The starting design is an 85-residue minibinder that lays its third and fourth helices against the toxin MazF from Lachnospiraceae. All structures and binding effects here come from computation, not from measurement.

Target sequence: MTFHRGDIVKVDFNPTKGHEQKNYRPAVVMNDIPLPGNINLCVPITTKNKTYPLEIELDSRTITQGVMLPFQIRAIDLNSRNAKVIEVLPDDLLEICADYIKRATEKIS

Starting design: GIDFENFDFEEFFANASEGEAEKVLLEAYKYYLKKIKEVAESEDLNAIFEPFYKIMNTLWLYAKQKRIISPDFVFDLLNRLRRAV

Folding the sequences together gives this model.
Amino acid sequence: MTFHRGDIVKVDFNPTKGHEQKNYRPAVVMNDIPLPGNINLCVPITTKNKTYPLEIELDSRTITQGVMLPFQIRAIDLNSRNAKVIEVLPDDLLEICADYIKRATEKIS
Amino acid sequence: GIDFENFDFEEFFANASEGEAEKVLLEAYKYYLKKIKEVAESEDLNAIFEPFYKIMNTLWLYAKQKRIISPDFVFDLLNRLRRAV
């Protein structure tokens, strides 16, 4: 399955293939072209009741609820974790998330 | 020195003077940056992301204590620390 930048996926963070998984969690795909090893960069979405660094609130344009956690970005083989595309994140929210990651990784003077 | 792996930044920033807080913030930044450098030759990208998150979370807790919750404040603070190292 191919995943694109802006896809909201449900991904199994417990990689036991063939079993129903209780750990399917939503995440945003940040890259269009997979990295070597069929890897995507994913920003998790959570509904937990604590504040996170520069969390980004989802709004009514998505069925998925919660906040994006840009600084919990992860490298994931989405196919090995039985990921499924749920919907597509609105472009403005995606660009905010990408901007936070870009600004946090700027060149050291 | 400080054991940053078990340090309660939120409690510390609530009780510290601005000068003490900025000193500890710089020390924490140096600590996590060293962690990033130690794992930089790793083939596991996620090993790099953990200390990176710790840096951002520490800046965030400092910003919360000052009640200046804005992306610009957090990133300006990060850039000040990067220049200080």

Helix 3 runs from the target strand carrying R74 and A75 to the loops around target F71 and P53. Helix 4 covers target L54 and the helix bearing Y100, R103 and A104. Each variant is compared with the baseline, the best design up to that point.

## Variant 1: P71F

Q: Is P71F a predicted gain, loss or neutral change for binding?

A: A large loss. Binder P71, in helix 4, rests against target L54 and Y100. With phenylalanine there, the binder cannot be placed reliably on the target. The site may suit a compact residue better than a bulky aromatic one.

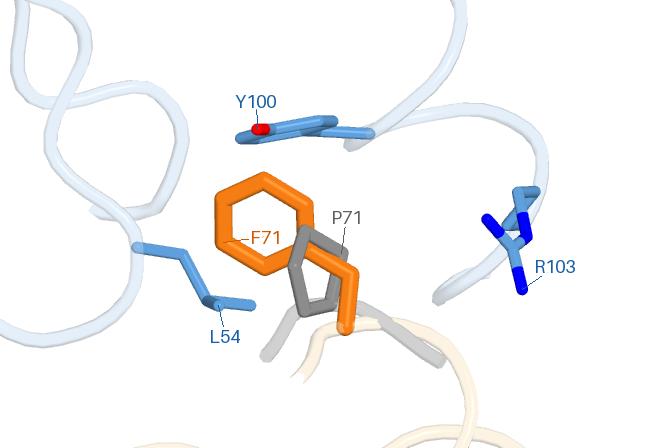
Binder swap P71F, with the old side chain in gray, the new one in orange, and target L54, Y100 and R103 in blue. Throughout, dashed lines are the polar contacts of just the one model drawn; only those that persist from model to model count as bonds in the text.

## Variant 2: Y53L

Q: Relative to the baseline, would Y53L be expected to raise or lower binding?

A: Lower it, most likely. Binder Y53, in helix 3, lies against target P53, F71 and Q72. The leucine variant has no dependable docked position. Leucine may lack the reach and flat face needed to span these loops.

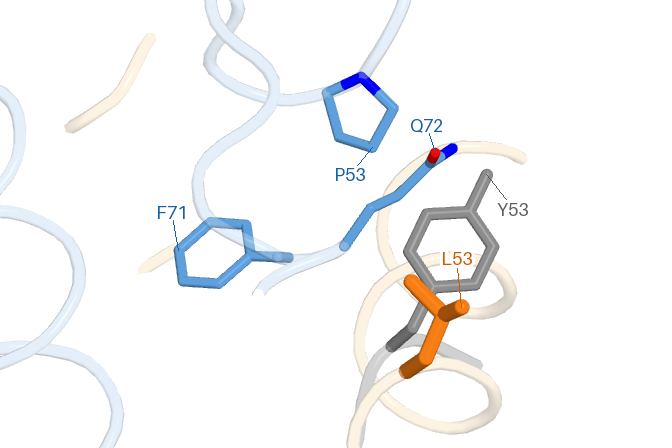
Binder swap Y53L beside target P53, F71 and Q72.

## Variant 3: N46L

Q: Where does the prediction put N46L: stronger binder, weaker binder or no change?

A: Weaker binder. Binder N46, in helix 3, touches target A75 and hydrogen-bonds to its backbone. A leucine side chain cannot make that bond, which may explain the loss, though the new complex is too uncertain to show it.

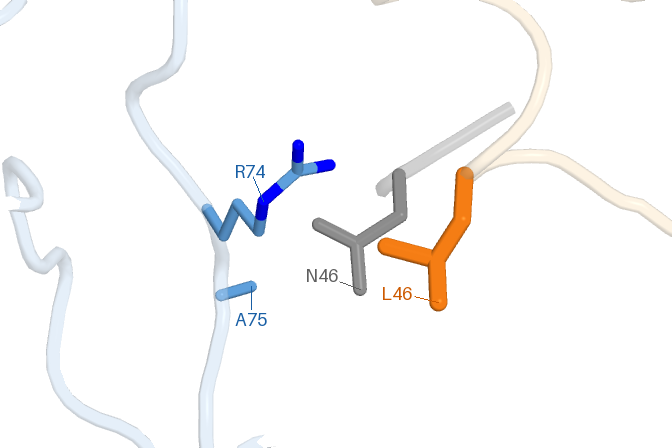
Binder swap N46L near target R74 and A75.

## Variant 4: N46M

Q: N46M would be predicted to impair recognition of the target. True or not?

A: True, predicted recognition suffers. Methionine is more flexible than leucine, but it also lacks asparagine's amide for bonding to the backbone of target A75. Again no trustworthy arrangement emerges, suggesting that hydrophobic bulk is a poor substitute here.

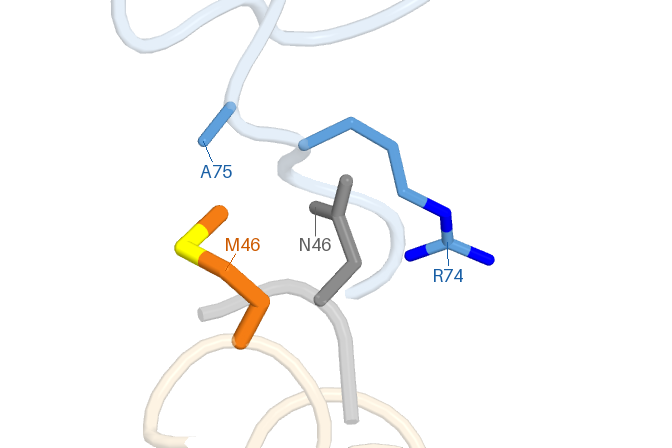
Binder swap N46M near target R74 and A75.

## Variant 5: F75T

Q: Is predicted binding gained or reduced with F75T?

A: Reduced, and sharply. Binder F75, in helix 4, nestles among target L54, F71, Y100, R103 and A104. With threonine, the binder's placement becomes uncertain. A small, polar side chain probably leaves this largely hydrophobic patch poorly covered.

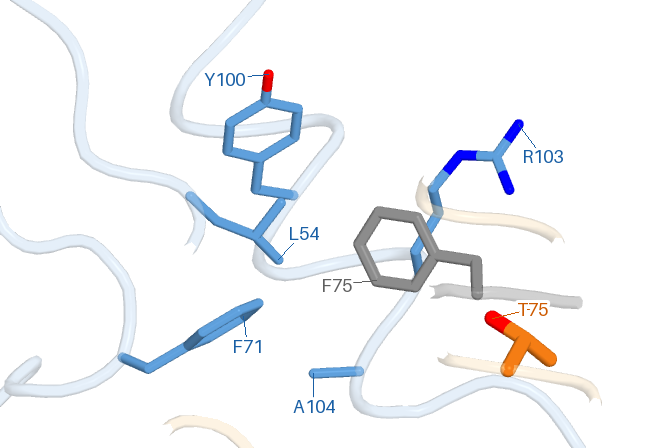
Binder swap F75T among target L54, F71, Y100, R103 and A104.

## Variant 6: F49P

Q: Does F49P count as a gain, a loss or neutral for modelled binding?

A: A loss. Binder F49, in helix 3, contacts target L41, I73, R74 and A75, whereas proline keeps no lasting contact. Binder L45 and N46 also let go of target A75, backbone hydrogen bond included. Besides removing the aromatic ring, proline may distort the helix.

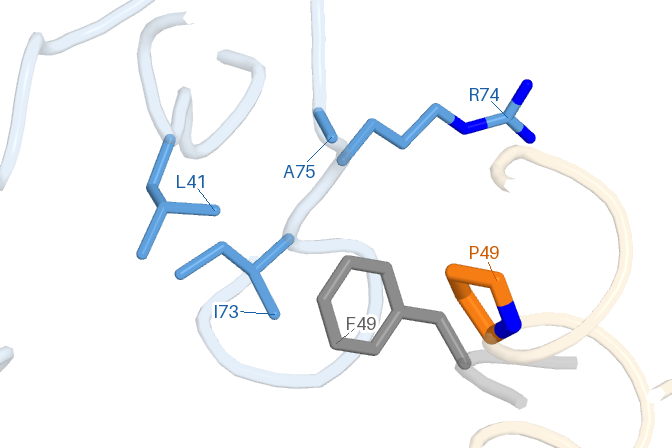
Binder swap F49P with target L41, I73, R74 and A75.

## Variant 7: Y53F

Q: Would Y53F be expected to raise or lower binding against the baseline?

A: Most likely lower it. The swap removes only the hydroxyl from the binder ring that meets target P53, F71 and Q72, yet no reliable docking results. Leucine lacks that group too, so it may matter, but the starting contacts show no hydrogen bond to explain why.

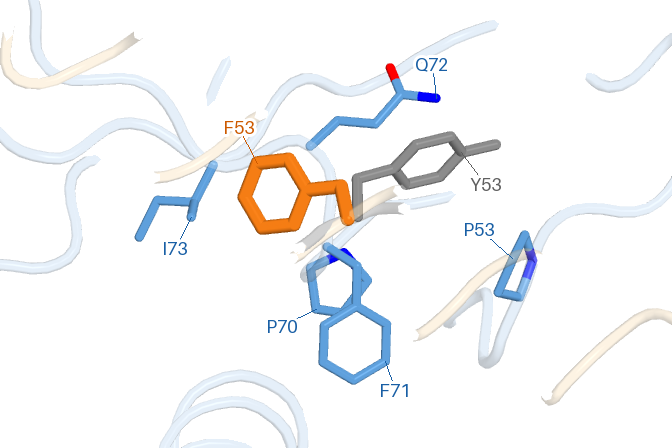
Binder swap Y53F with target P53, P70, F71, Q72 and I73.

## Variant 8: F7L

Q: Which predicted bin fits F7L: stronger binder, weaker binder or no change?

A: Stronger binder. Position 7 lies in a binder loop, where neither phenylalanine nor leucine keeps in touch with the target. The contacts do not explain the gain. F7L joins the baseline.

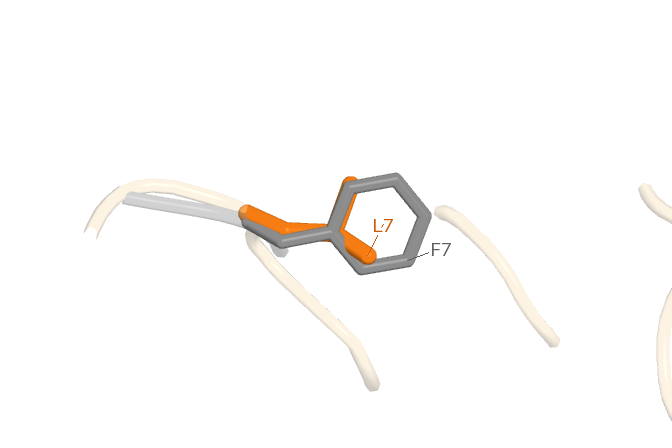
Binder swap F7L, with no target residue close enough to draw.

## Variant 9: E50D

Q: E50D would be predicted to impair recognition of the target. True or not?

A: Not true; predicted recognition improves. Binder E50, in helix 3, has no stable partner on the target, but D50 forms a salt bridge with target R74. Binder N46 also gains a hydrogen bond to that arginine. The charge is unchanged, so the shorter side chain probably positions it better. E50D is carried forward with F7L.

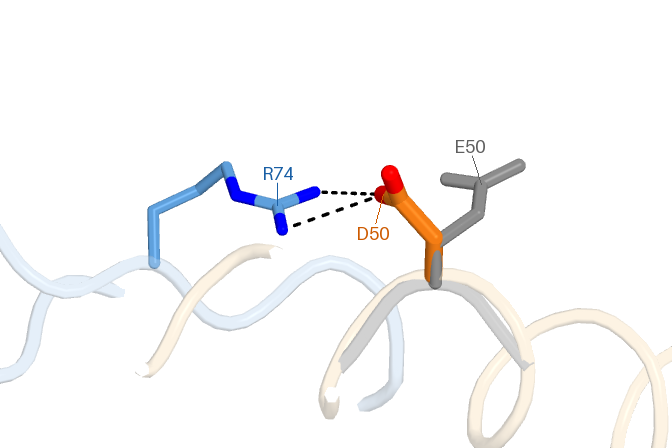
Binder swap E50D beside target R74.

## Variant 10: F49W

Q: With F49W, is computed binding gained or reduced?

A: Reduced. Binder F49 reaches target L41, I73, R74 and A75, while tryptophan keeps only R74. Binder D50 loses its salt bridge, and binder N46 loses its hydrogen bond to target R74 and its packing against A75. The larger ring seems to fit poorly and unsettle its neighbours.

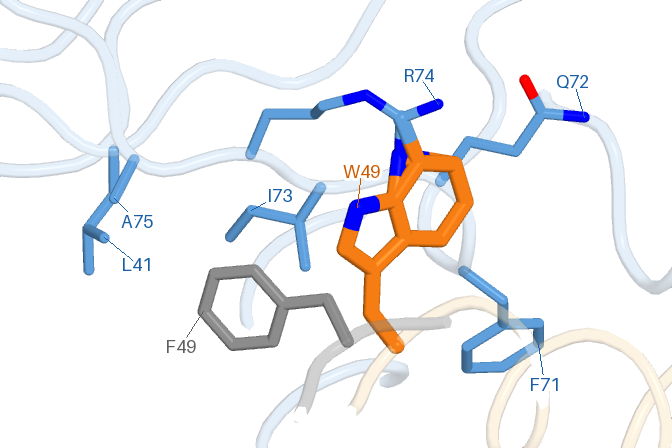
Binder swap F49W with target L41, F71, Q72, I73, R74 and A75.

## Variant 11: D72H

Q: Should D72H be labelled gain, loss or neutral for predicted binding?

A: Loss, by a wide margin. Binder D72, in helix 4, forms a salt bridge with target R103, which histidine only grazes. The hydrogen bond from binder N46 to target R74 also disappears. A bulkier, mostly uncharged ring is probably a poor partner for R103.

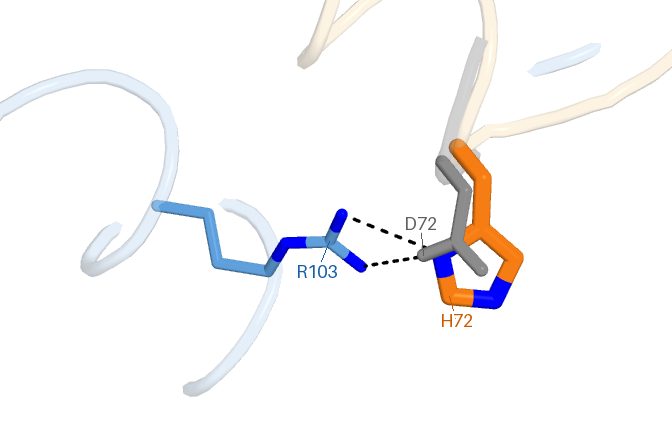
Binder swap D72H beside target R103.

## Variant 12: F52L

Q: Compared with the baseline, should F52L raise or lower predicted binding?

A: Raise it, and greatly. Binder F52, in helix 3, touches target F71 and A104, while leucine keeps only F71. Binder R82 gains a hydrogen bond to the backbone of target R103. Meanwhile, binder N46 loses its hydrogen bond to target R74, and binder F75 parts from target F71.

A smaller hydrophobic side chain may let the helices settle better, though the contacts alone do not explain so large a gain. The baseline becomes F7L+E50D+F52L.

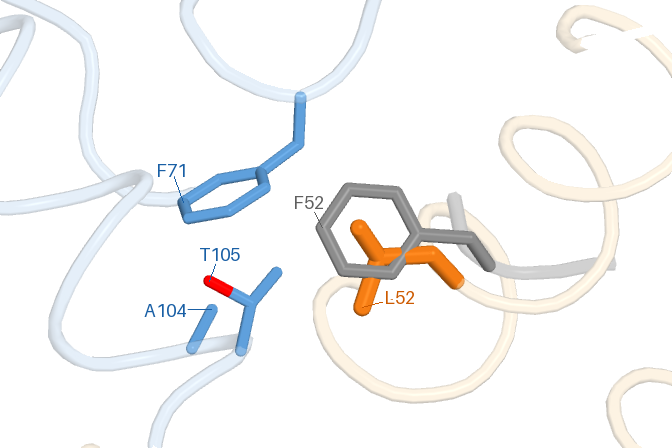
Binder swap F52L near target F71, A104 and T105.

## Variant 13: N46D

Q: Is N46D modelled as a stronger binder, a weaker binder or no change?

A: A much weaker binder. Aspartate keeps the hydrogen bond to the backbone of target A75 and forms a salt bridge with target R74, while binder F75 regains target F71. However, binder D50 loses its own bridge to R74, and binder L45 and F49 lose target A75 and L41, respectively. The neighbouring acids may compete for the same arginine at the expense of packing.

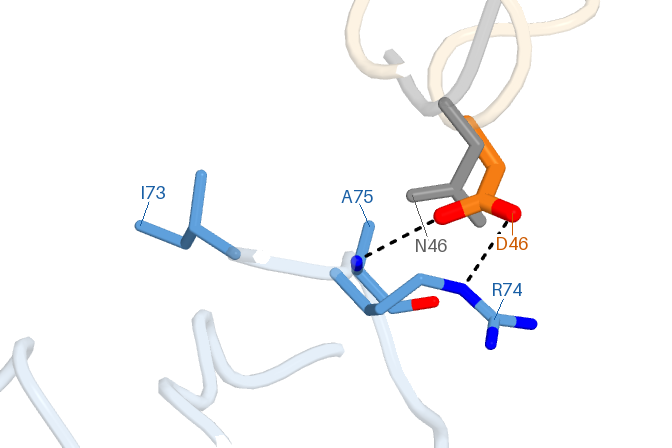
Binder swap N46D near target I73, R74 and A75.

## Variant 14: F49L

Q: F49L would be predicted to impair recognition of the target. True or not?

A: True, and the predicted drop is large. Leucine retains phenylalanine's contacts with target I73 and R74 but misses L41. Binder V74 also leaves target L54, although binder F75 picks up target F71. Hydrophobicity alone appears insufficient without the ring's shape and reach.

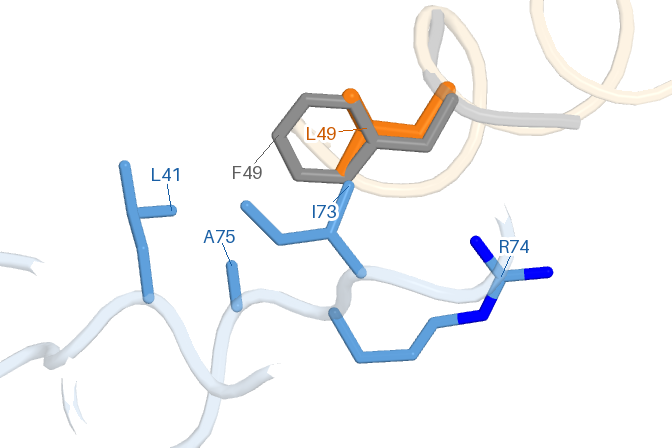
Binder swap F49L with target L41, I73, R74 and A75.

## Variant 15: P71F

Q: On the current baseline, is predicted binding gained or reduced with P71F?

A: Greatly reduced. This time the complex is interpretable: the new phenylalanine touches target L54 and Y100, as proline does, but binder F75 loses target L54. The larger residue may crowd this end of helix 4, which would fit the result on the starting design too.

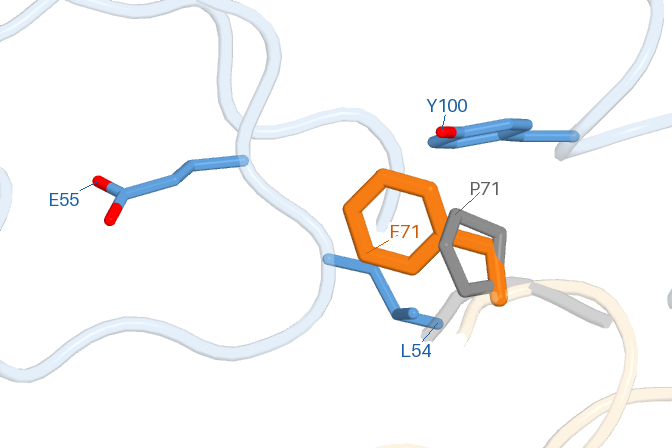
Binder swap P71F near target L54, E55 and Y100.

## Variant 16: D72N

Q: For computed binding, is D72N a gain, a loss or neutral?

A: Neutral. The salt bridge from binder D72 to target R103 becomes a hydrogen bond. Taken with D72H, this suggests that a small polar group able to engage the arginine matters more than charge. The baseline keeps D72.

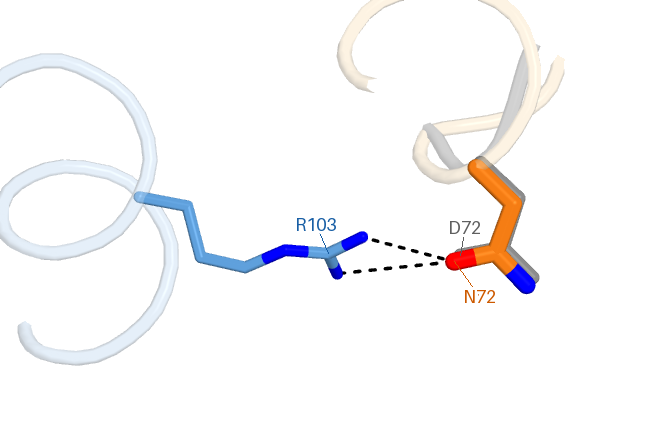
Binder swap D72N beside target R103.

## Variant 17: F49I

Q: Is F49I expected to raise or lower binding relative to the baseline?

A: Lower it, most likely by a lot. Like leucine, isoleucine holds target I73 and R74 but loses L41. Binder N46, M56 and V74 give up packing against target A75, A104 and L54, respectively, while binder F75 gains target F71. A branched aliphatic side chain again seems unable to fill the ring's place.

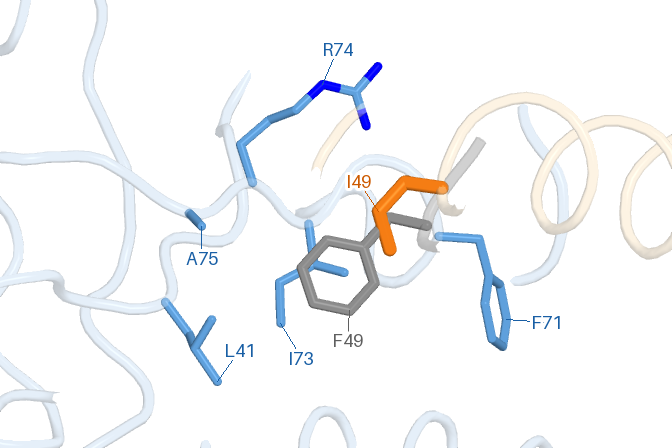
Binder swap F49I with target L41, F71, I73, R74 and A75.

## Variant 18: F75L

Q: How does F75L sort in the predictions: stronger binder, weaker binder or no change?

A: Essentially no change. Leucine keeps binder F75's contacts with target L54 and R103 while giving up Y100 and A104. Since threonine fares badly here, albeit on an earlier baseline, the position may need hydrophobic bulk more than an aromatic ring. The baseline keeps F75.

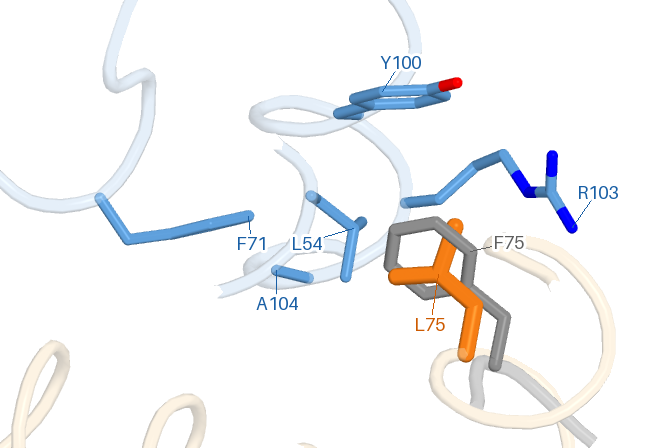
Binder swap F75L among target L54, F71, Y100, R103 and A104.

## The resulting design

The best design overall is F7L+E50D+F52L, predicted to bind far better than the start.

Final sequence: GIDFENLDFEEFFANASEGEAEKVLLEAYKYYLKKIKEVAESEDLNAIFDPLYKIMNTLWLYAKQKRIISPDFVFDLLNRLRRAV

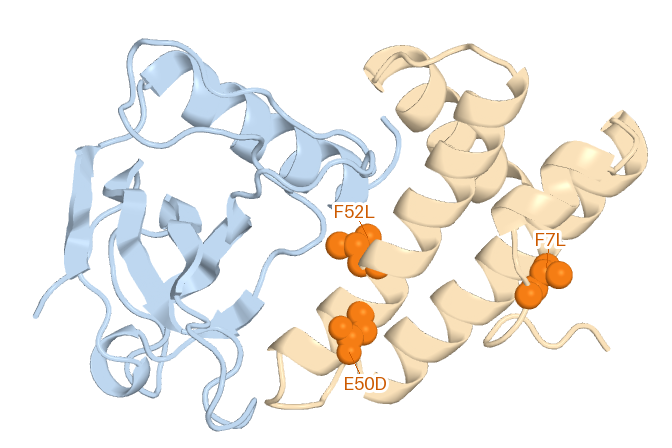
The whole final complex, with the target in pale blue, the binder in pale orange and the side chains changed by F7L+E50D+F52L as orange spheres.

## What this target wants

The predictions favor a closely fitted hydrophobic face. On binder helix 3, that means phenylalanine at 49 to reach target L41, leucine at 52 against target F71, and tyrosine at 53 across the target loops. On helix 4, it means compact proline at 71 and phenylalanine or leucine at 75, both against target L54. Binder M56, W60 and R82 also sit in the interface, but no swap tests them.

Around that face, the predictions favor short polar side chains on the binder: asparagine at 46 for the backbone of target A75, aspartate at 50 for target R74, and aspartate or asparagine at 72 for target R103. Away from the interface, they prefer leucine at binder position 7, for no evident reason.

The binder changes they discourage are hydrophobic residues or another acid at 46, proline, tryptophan or branched aliphatic residues at 49, leucine or phenylalanine at 53, phenylalanine at 71, histidine at 72 and threonine at 75.